Researcher: An arginine sits on a loop just past the target strand that this minibinder pairs with. The target is the signal recognition particle 9 kDa protein from Mucoraceae.

Target sequence: MYITNWDEFQKAAEDLYIASPEQTRYVHTFDRSDGDLVLKITDDRTNIKYKTNQMTDLKKFISLNSVLMLKMMNKEKSGMTLERSSRM

Starting binder: MLKLSNMELYKLVAEDTKLAMSGESEPAAEIFEPNSIYTMEQFRRKSGSGMRLYMKLRNEDGEIIAEAED

Folding the sequences together gives this model.
């Protein structure tokens, strides 16, 4: 499903991750020949997509991705990971 | 295939995406070819007793040309 409004896409992407954090994949595809960027977030049942060729949208994507990466890498609220070689 | 940290791979892909959108012919790294399409996936996977972030960069043929894990 393509969403054409960035704020709607951002909300839907954040909501999907919150609902299914362990199944959610964040995917982006960029075409170097025409500069098209397709952003997708999916849990293999729901596919939320946004297409753009605008640099201003890329800046928004970078901001969103930074937030999602933080949540995907290590939670700042709870659920500590003790797998790392360095101990807390 | 190129192996990087999560932050290194993300920055590289973001930089190349910016170059492509601005019409620059020179890529951010040698792994990027002109007129090609690239797909970056970010996902969590169970690893040992916890969850880790994985990133995989694929070319048009589906080959992984770079990857990272937390």
């Amino acid at each position: 499903m393509y969403i054409t409004n960035w704020d709607e896409f951002q909300k839907a992407a954040e909501d999907l991750y919150i609902a299914s954090p362990e199944q959610t994949r964040y995917v982006h595809t960029f075409d170097r020949s025409d500069g098209d960027l397709v952003l997708k977030i999916t849990d293999d049942r729901t596919n939320i997509k946004y297409k753009t060729n605008q640099m201003t949208d890329l800046k928004k994507f970078i901001s969103l991705n930074s937030v999602l990466m933080l949540k995907m890498m290590n939670k700042e609220k709870s659920g500590m990971t003790l797998e790392r070689s360095s101990r807390m | 295939m190129l192996k990087l940290s999560n932050m290194e791979l993300y920055k590289l892909v973001a930089e190349d995406t910016k170059l492509a959108m601005s019409g620059e012919s020179e890529p951010a790294a040698e792994i990027f070819e002109p007129n090609s399409i690239y797909t970056m996936e970010q996902f969590r996977r169970k690893s040992g007793s916890g969850m880790r972030l994985y990133m995989k960069l694929r070319n048009e043929d589906g080959e992984i040309i770079a990857e990272a894990e937390d």

Modeller: That is the target's Arg32, and the binder's first helix lies beside it. Every structure and binding effect here is computed, not measured. Edited residues are always the binder's, and the partners they touch are the target's. Each candidate is compared with the template, the best design so far.

Researcher: Ala14, in the binder's helix, has no steady contact. What about Ala14 to Gln?

Modeller: Predicted binding is unchanged, so the template stays. Gln14 reaches Ile62, but that contact alone seems worth little.

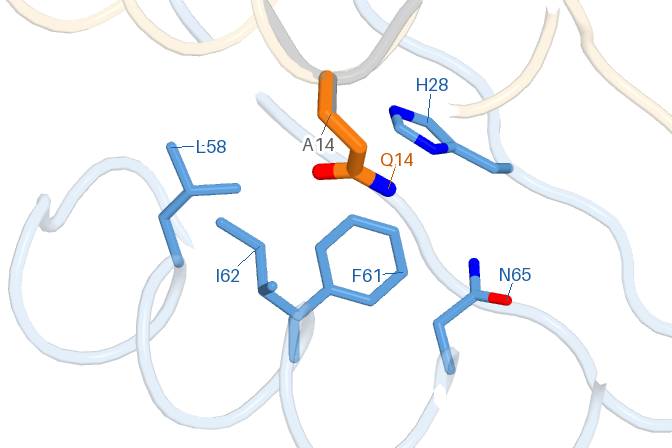
Ala14 to Gln near Ile62 and Asn65, with the old side chain gray, the new one orange and target residues blue. These views use one predicted model apiece and draw its polar contacts as dashes; the text follows the consensus of the predictions, so the two can differ.

Researcher: Take Asn35 to Thr, Ser36 to Glu and Leu53 to Met. Loop residue Asn35 touches Ser33, Ser36 bonds backbone to backbone with Arg32, and Leu53, on the second strand, meets Met72 and Met73.

Modeller: Together they leave predicted binding level and are dropped. Thr35's backbone bonds to Arg32, Glu36 keeps the backbone pairing, and Met53 adds Met69. The binder's helix loses some contacts, perhaps offsetting these.

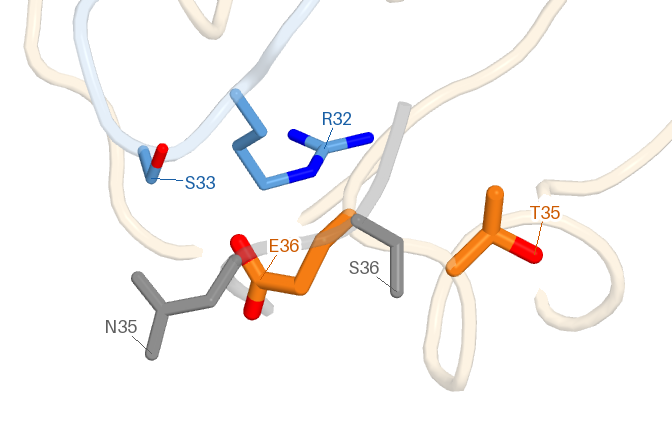
Ser36 to Glu and Asn35 to Thr beside Arg32 and Ser33.

Researcher: And Asp16 to Asn, Gln42 to Asn and Leu53 to Gln? Helical Asp16 touches Phe30 and salt-bridges Arg32. Gln42, on the first strand, bonds to Tyr26's backbone and Asn65. Leu53 meets Met72 and Met73.

Modeller: This candidate is predicted to impair binding. The salt bridge goes, the shorter Asn42 misses Asn65, and polar Gln53 touches only Met69. Any of these could be responsible.

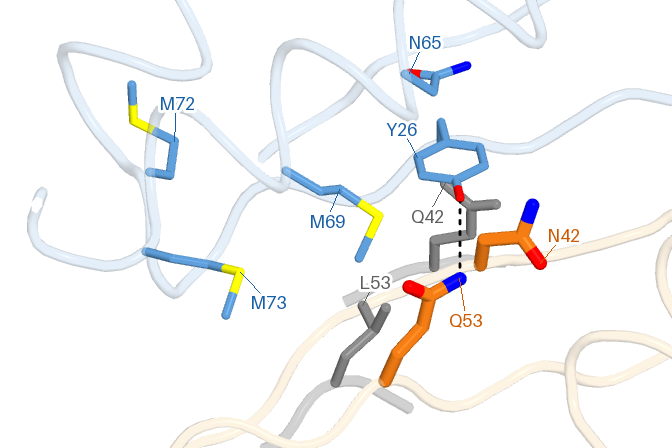
Gln42 to Asn and Leu53 to Gln with Tyr26, Asn65, Met69, Met72 and Met73.

Researcher: What about Asn6 to Pro with Ile37 to Thr? Helical Asn6 grazes Met69, and strand residue Ile37 rests against Asp31.

Modeller: No change in binding is predicted, and neither is kept. Pro6 only brushes Met69 and Met73, while Thr37 still meets Asp31, suggesting that spot tolerates a polar group.

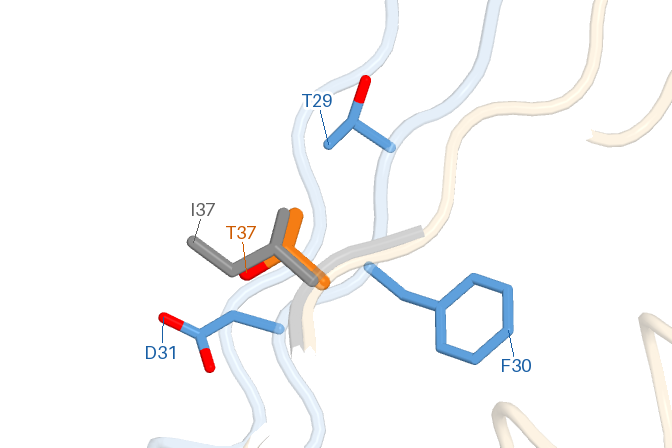
Ile37 to Thr beside Thr29, Phe30 and Asp31.

Researcher: Phe43, on the first strand, lies against Arg25. What does Phe43 to Leu do?

Modeller: It is predicted to improve binding, and becomes the template. Leu43 still touches Arg25, and the binder's Met21 gains Leu37. A smaller side chain may let the partners settle better, though the contacts hardly explain it.

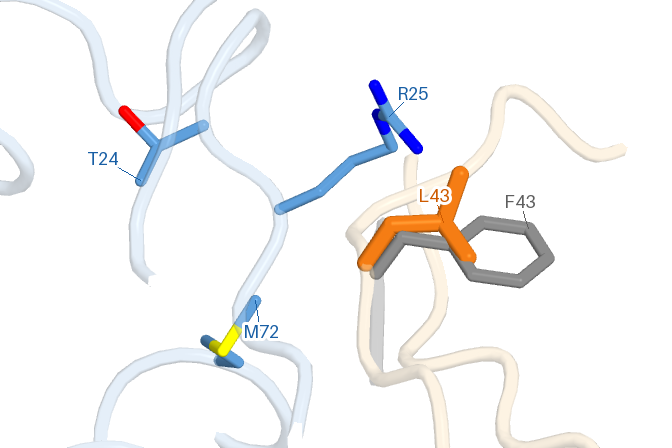
Phe43 to Leu near Thr24, Arg25 and Met72.

Researcher: Consider Lys18 to Arg, Ser36 to Ala and Gln42 to Glu. Helical Lys18 touches Met55 and Leu58, Ser36 pairs with Arg32's backbone, and Gln42 bonds to Tyr26 and Asn65.

Modeller: The prediction is impaired binding, so all are discarded. Arg18 and Ala36 keep the old contacts, but Glu42 loses Asn65. Asn42 lost it too, which casts suspicion on that bond without isolating it.

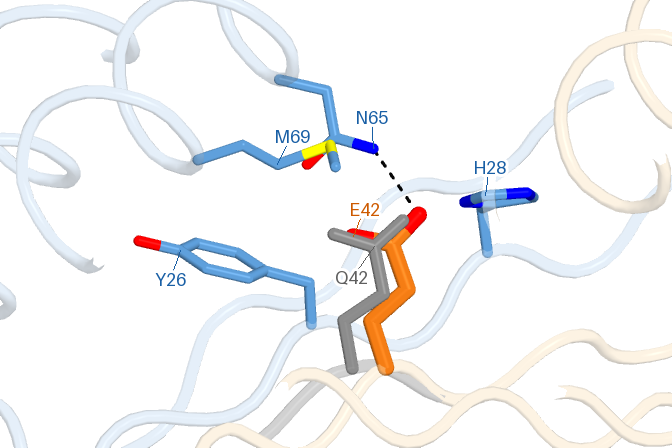
Gln42 to Glu among Tyr26, His28, Asn65 and Met69.

Researcher: How about Thr39 to Tyr and Leu53 to Trp? Strand residue Thr39 hydrogen-bonds to Thr29, and Leu53 now contacts Met69, Met72 and Met73.

Modeller: The pair is predicted to impair binding. Tyr39 touches Thr29 without the bond, and Trp53 trades Met73 for Tyr17. Either the lost bond or the added bulk could be the cost.

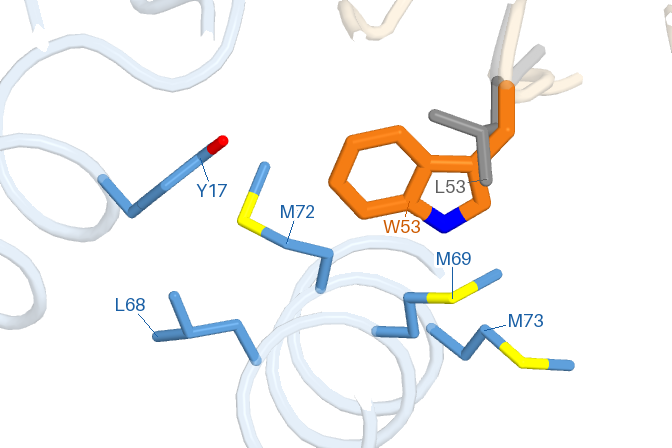
Leu53 to Trp with Tyr17, Met69, Met72 and Met73.

Researcher: Loop residue Glu26 just brushes Arg32. What about Glu26 to Asp?

Modeller: Predicted binding holds steady, as does the template. Asp26 keeps the charge and the marginal contact, so length probably matters little here.

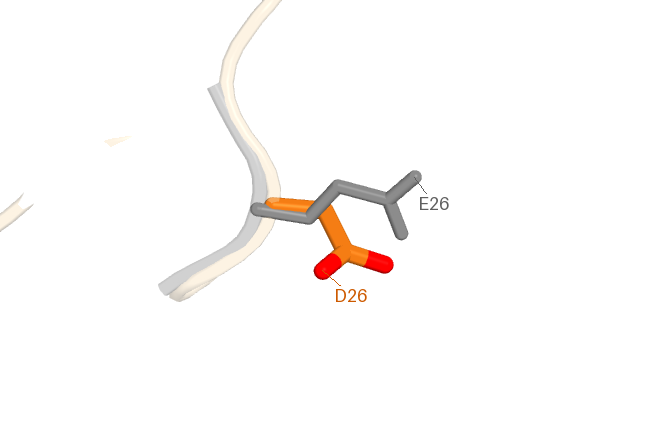
Glu26 to Asp, with no target residue close enough to draw.

Researcher: In the helix, take Tyr10 to Ala, Ala14 to Gln and Ser22 to Glu. Tyr10 touches Asn65 and Met69 and bonds to Ile62's backbone, Ala14 lacks a steady partner, and Ser22 grazes Met55.

Modeller: These are predicted to improve binding, and all enter the template. Ala10 retains Met69, Gln14 reaches Ile62, and Glu22 rests against Met55. Gln14 did nothing alone, so the gain presumably involves the other edits or the combination.

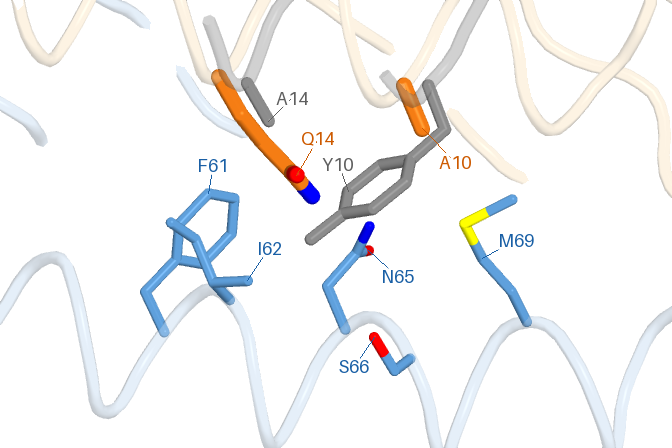
Tyr10 to Ala and Ala14 to Gln facing Ile62, Asn65 and Met69.

Researcher: With Ala10 against Met69, what follows from Ala10 to Glu?

Modeller: It is predicted to impair binding, so alanine stays. Glu10 loses Met69 and only skims Ile62. Unlike tyrosine or alanine, it brings a charge to a largely hydrophobic surface, probably a poor match.

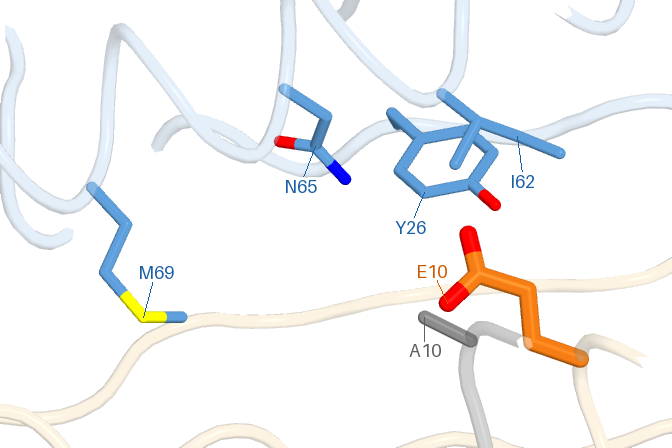
Ala10 to Glu near Ile62, Asn65 and Met69.

Researcher: Asp16 still salt-bridges Arg32. What about Asp16 to Ala?

Modeller: The predicted effect on binding is neutral, and the template stands. Ala16 touches Phe30 instead, and the binder's Val13 and Thr17 regain His28 and Leu37. The bridge seems dispensable, or offset by this packing.

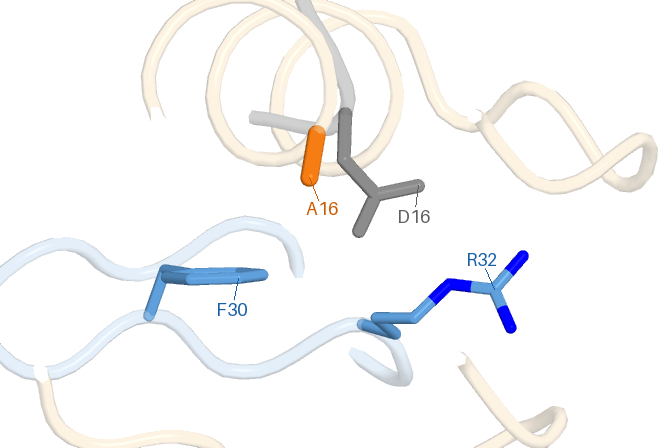
Asp16 to Ala beside Phe30 and Arg32.

Researcher: Helical Thr17 contacts Phe30 and Leu58. How does Thr17 to Ile fare?

Modeller: That is predicted to improve binding, and is carried forward. Ile17 has the same partners, but replacing a hydroxyl with hydrocarbon likely suits this oily patch.

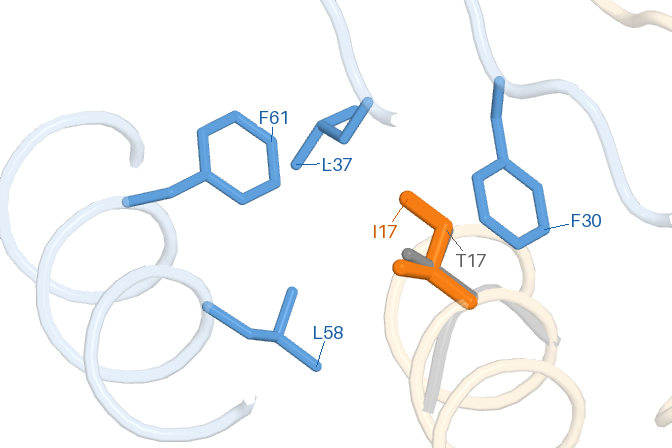
Thr17 to Ile among Phe30, Leu37, Leu58 and Phe61.

Researcher: The binder's loop residues Glu24 and Phe32 both graze Arg32. What about Glu24 to Gln with Phe32 to Val?

Modeller: Improved binding is predicted, and both join the template. The new side chains remain marginal, but the binder's Ser25 and Pro34 gain backbone bonds to Arg32, and its Pro27 leans on it. The loop may settle better around the arginine, though neither edit can take sole credit.

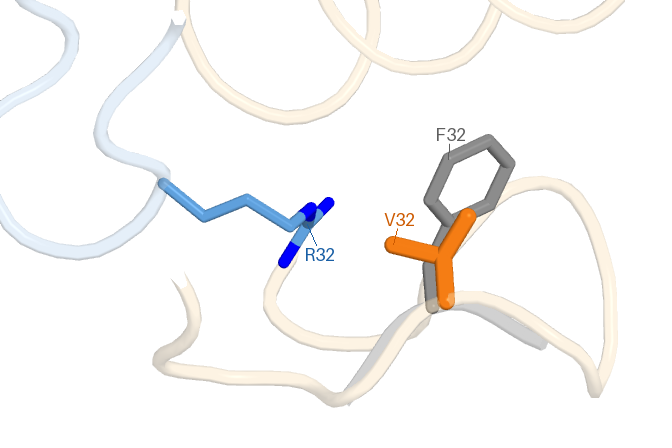
Phe32 to Val near the target's Arg32.

Researcher: Strand residue Glu41 salt-bridges Arg25 and touches Val27. And Glu41 to Arg?

Modeller: It is predicted to impair binding severely, so glutamate stays. Arg41 sets a positive charge against Arg25, and the binder's Arg44 loses backbone bonds with Asn74 and Glu76. Repulsion replacing attraction is the likely cause.

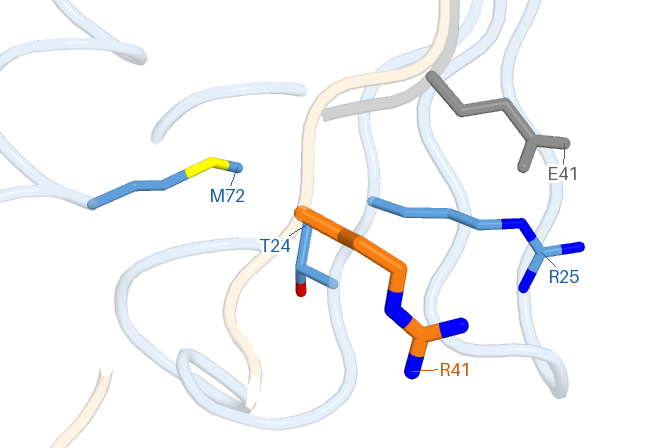
Glu41 to Arg near Thr24 and Arg25, with the old binder laid onto the new pose.

Researcher: Pro34's backbone bonds to Arg32. What about Pro34 to Asp?

Modeller: The edit is predicted to impair binding and is left out. Asp34 has no steady partner, and the binder's Ser25 also lets go of Arg32. Proline's rigidity may hold the loop in shape.

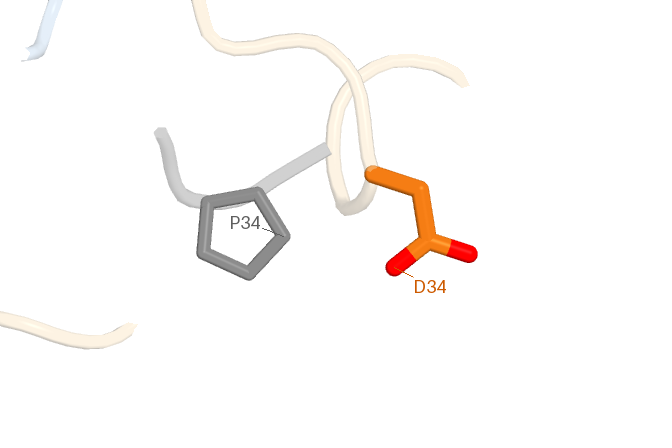
Pro34 to Asp, with the old binder laid onto the new pose and no target residue close enough to draw.

Researcher: Helical Ala20 sits against Phe30. What does Ala20 to Asp do?

Modeller: A large impairment of binding is predicted, so Ala20 remains. Asp20 does salt-bridge Arg32, but it lies against Phe30, and the binder's Ser25 loses its bond to Arg32. Placing a charge against that ring probably costs more than the bridge returns.

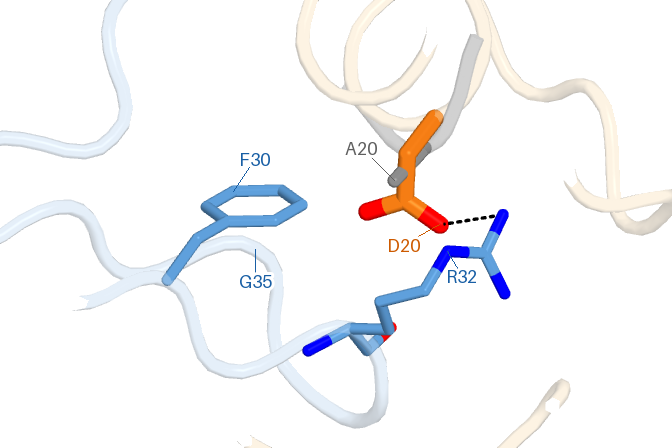
Ala20 to Asp beside Phe30, Arg32 and Gly35.

Researcher: Loop residue Pro27 leans on Arg32. And Pro27 to Thr?

Modeller: Predicted binding stays about the same, and the edit is not kept. Thr27 still touches Arg32, while a backbone bond to it shifts from the binder's Ser25 to its Glu26, apparently an even trade.

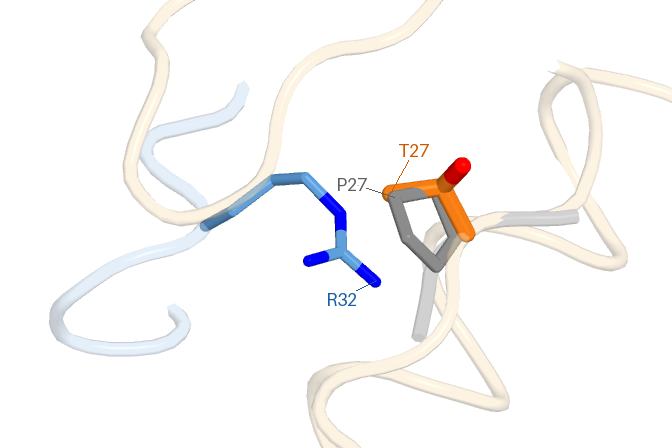
Pro27 to Thr beside Arg32.

Researcher: Which design is best overall?

Modeller: The one carrying Tyr10 to Ala, Ala14 to Gln, Thr17 to Ile, Ser22 to Glu, Glu24 to Gln, Phe32 to Val and Phe43 to Leu. It is predicted to bind far better than the start, with a confidently modelled interface.

Its sequence: MLKLSNMELAKLVQEDIKLAMEGQSEPAAEIVEPNSIYTMEQLRRKSGSGMRLYMKLRNEDGEIIAEAED

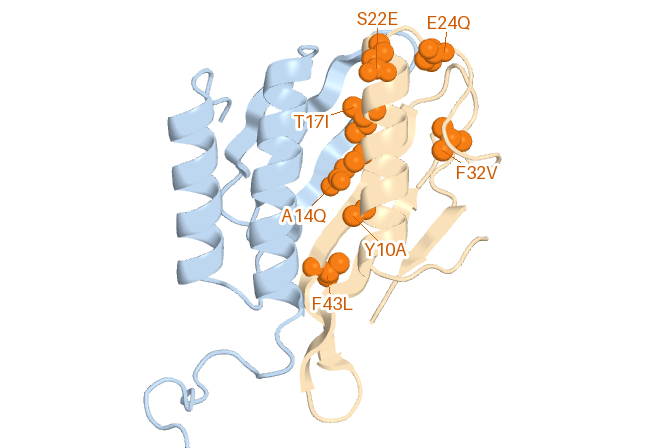
The whole final complex, target pale blue and binder pale orange, with changed side chains as orange spheres.

Researcher: So what does this target want from a binder?

Modeller: The predictions favor a strand whose Tyr38, Met40 and Gln42 pair with the backbone of the target's Phe30, His28 and Tyr26. Along it, they favor an acid at binder position 41 facing Arg25, and leucine over phenylalanine at 43. Thr39, Gln42 and Leu53 look worth keeping, though they changed only alongside other edits.

In the binder's helix, they favor hydrophobic Ile17 against Phe30 and Leu58, and small, uncharged residues at 10 and 20. The target's Arg32 seems better served by backbone bonds from a loop containing Pro34 than by extra acids. Avoid a positive charge at 41 and acids at 10, 20 or 34, even where one forms a salt bridge.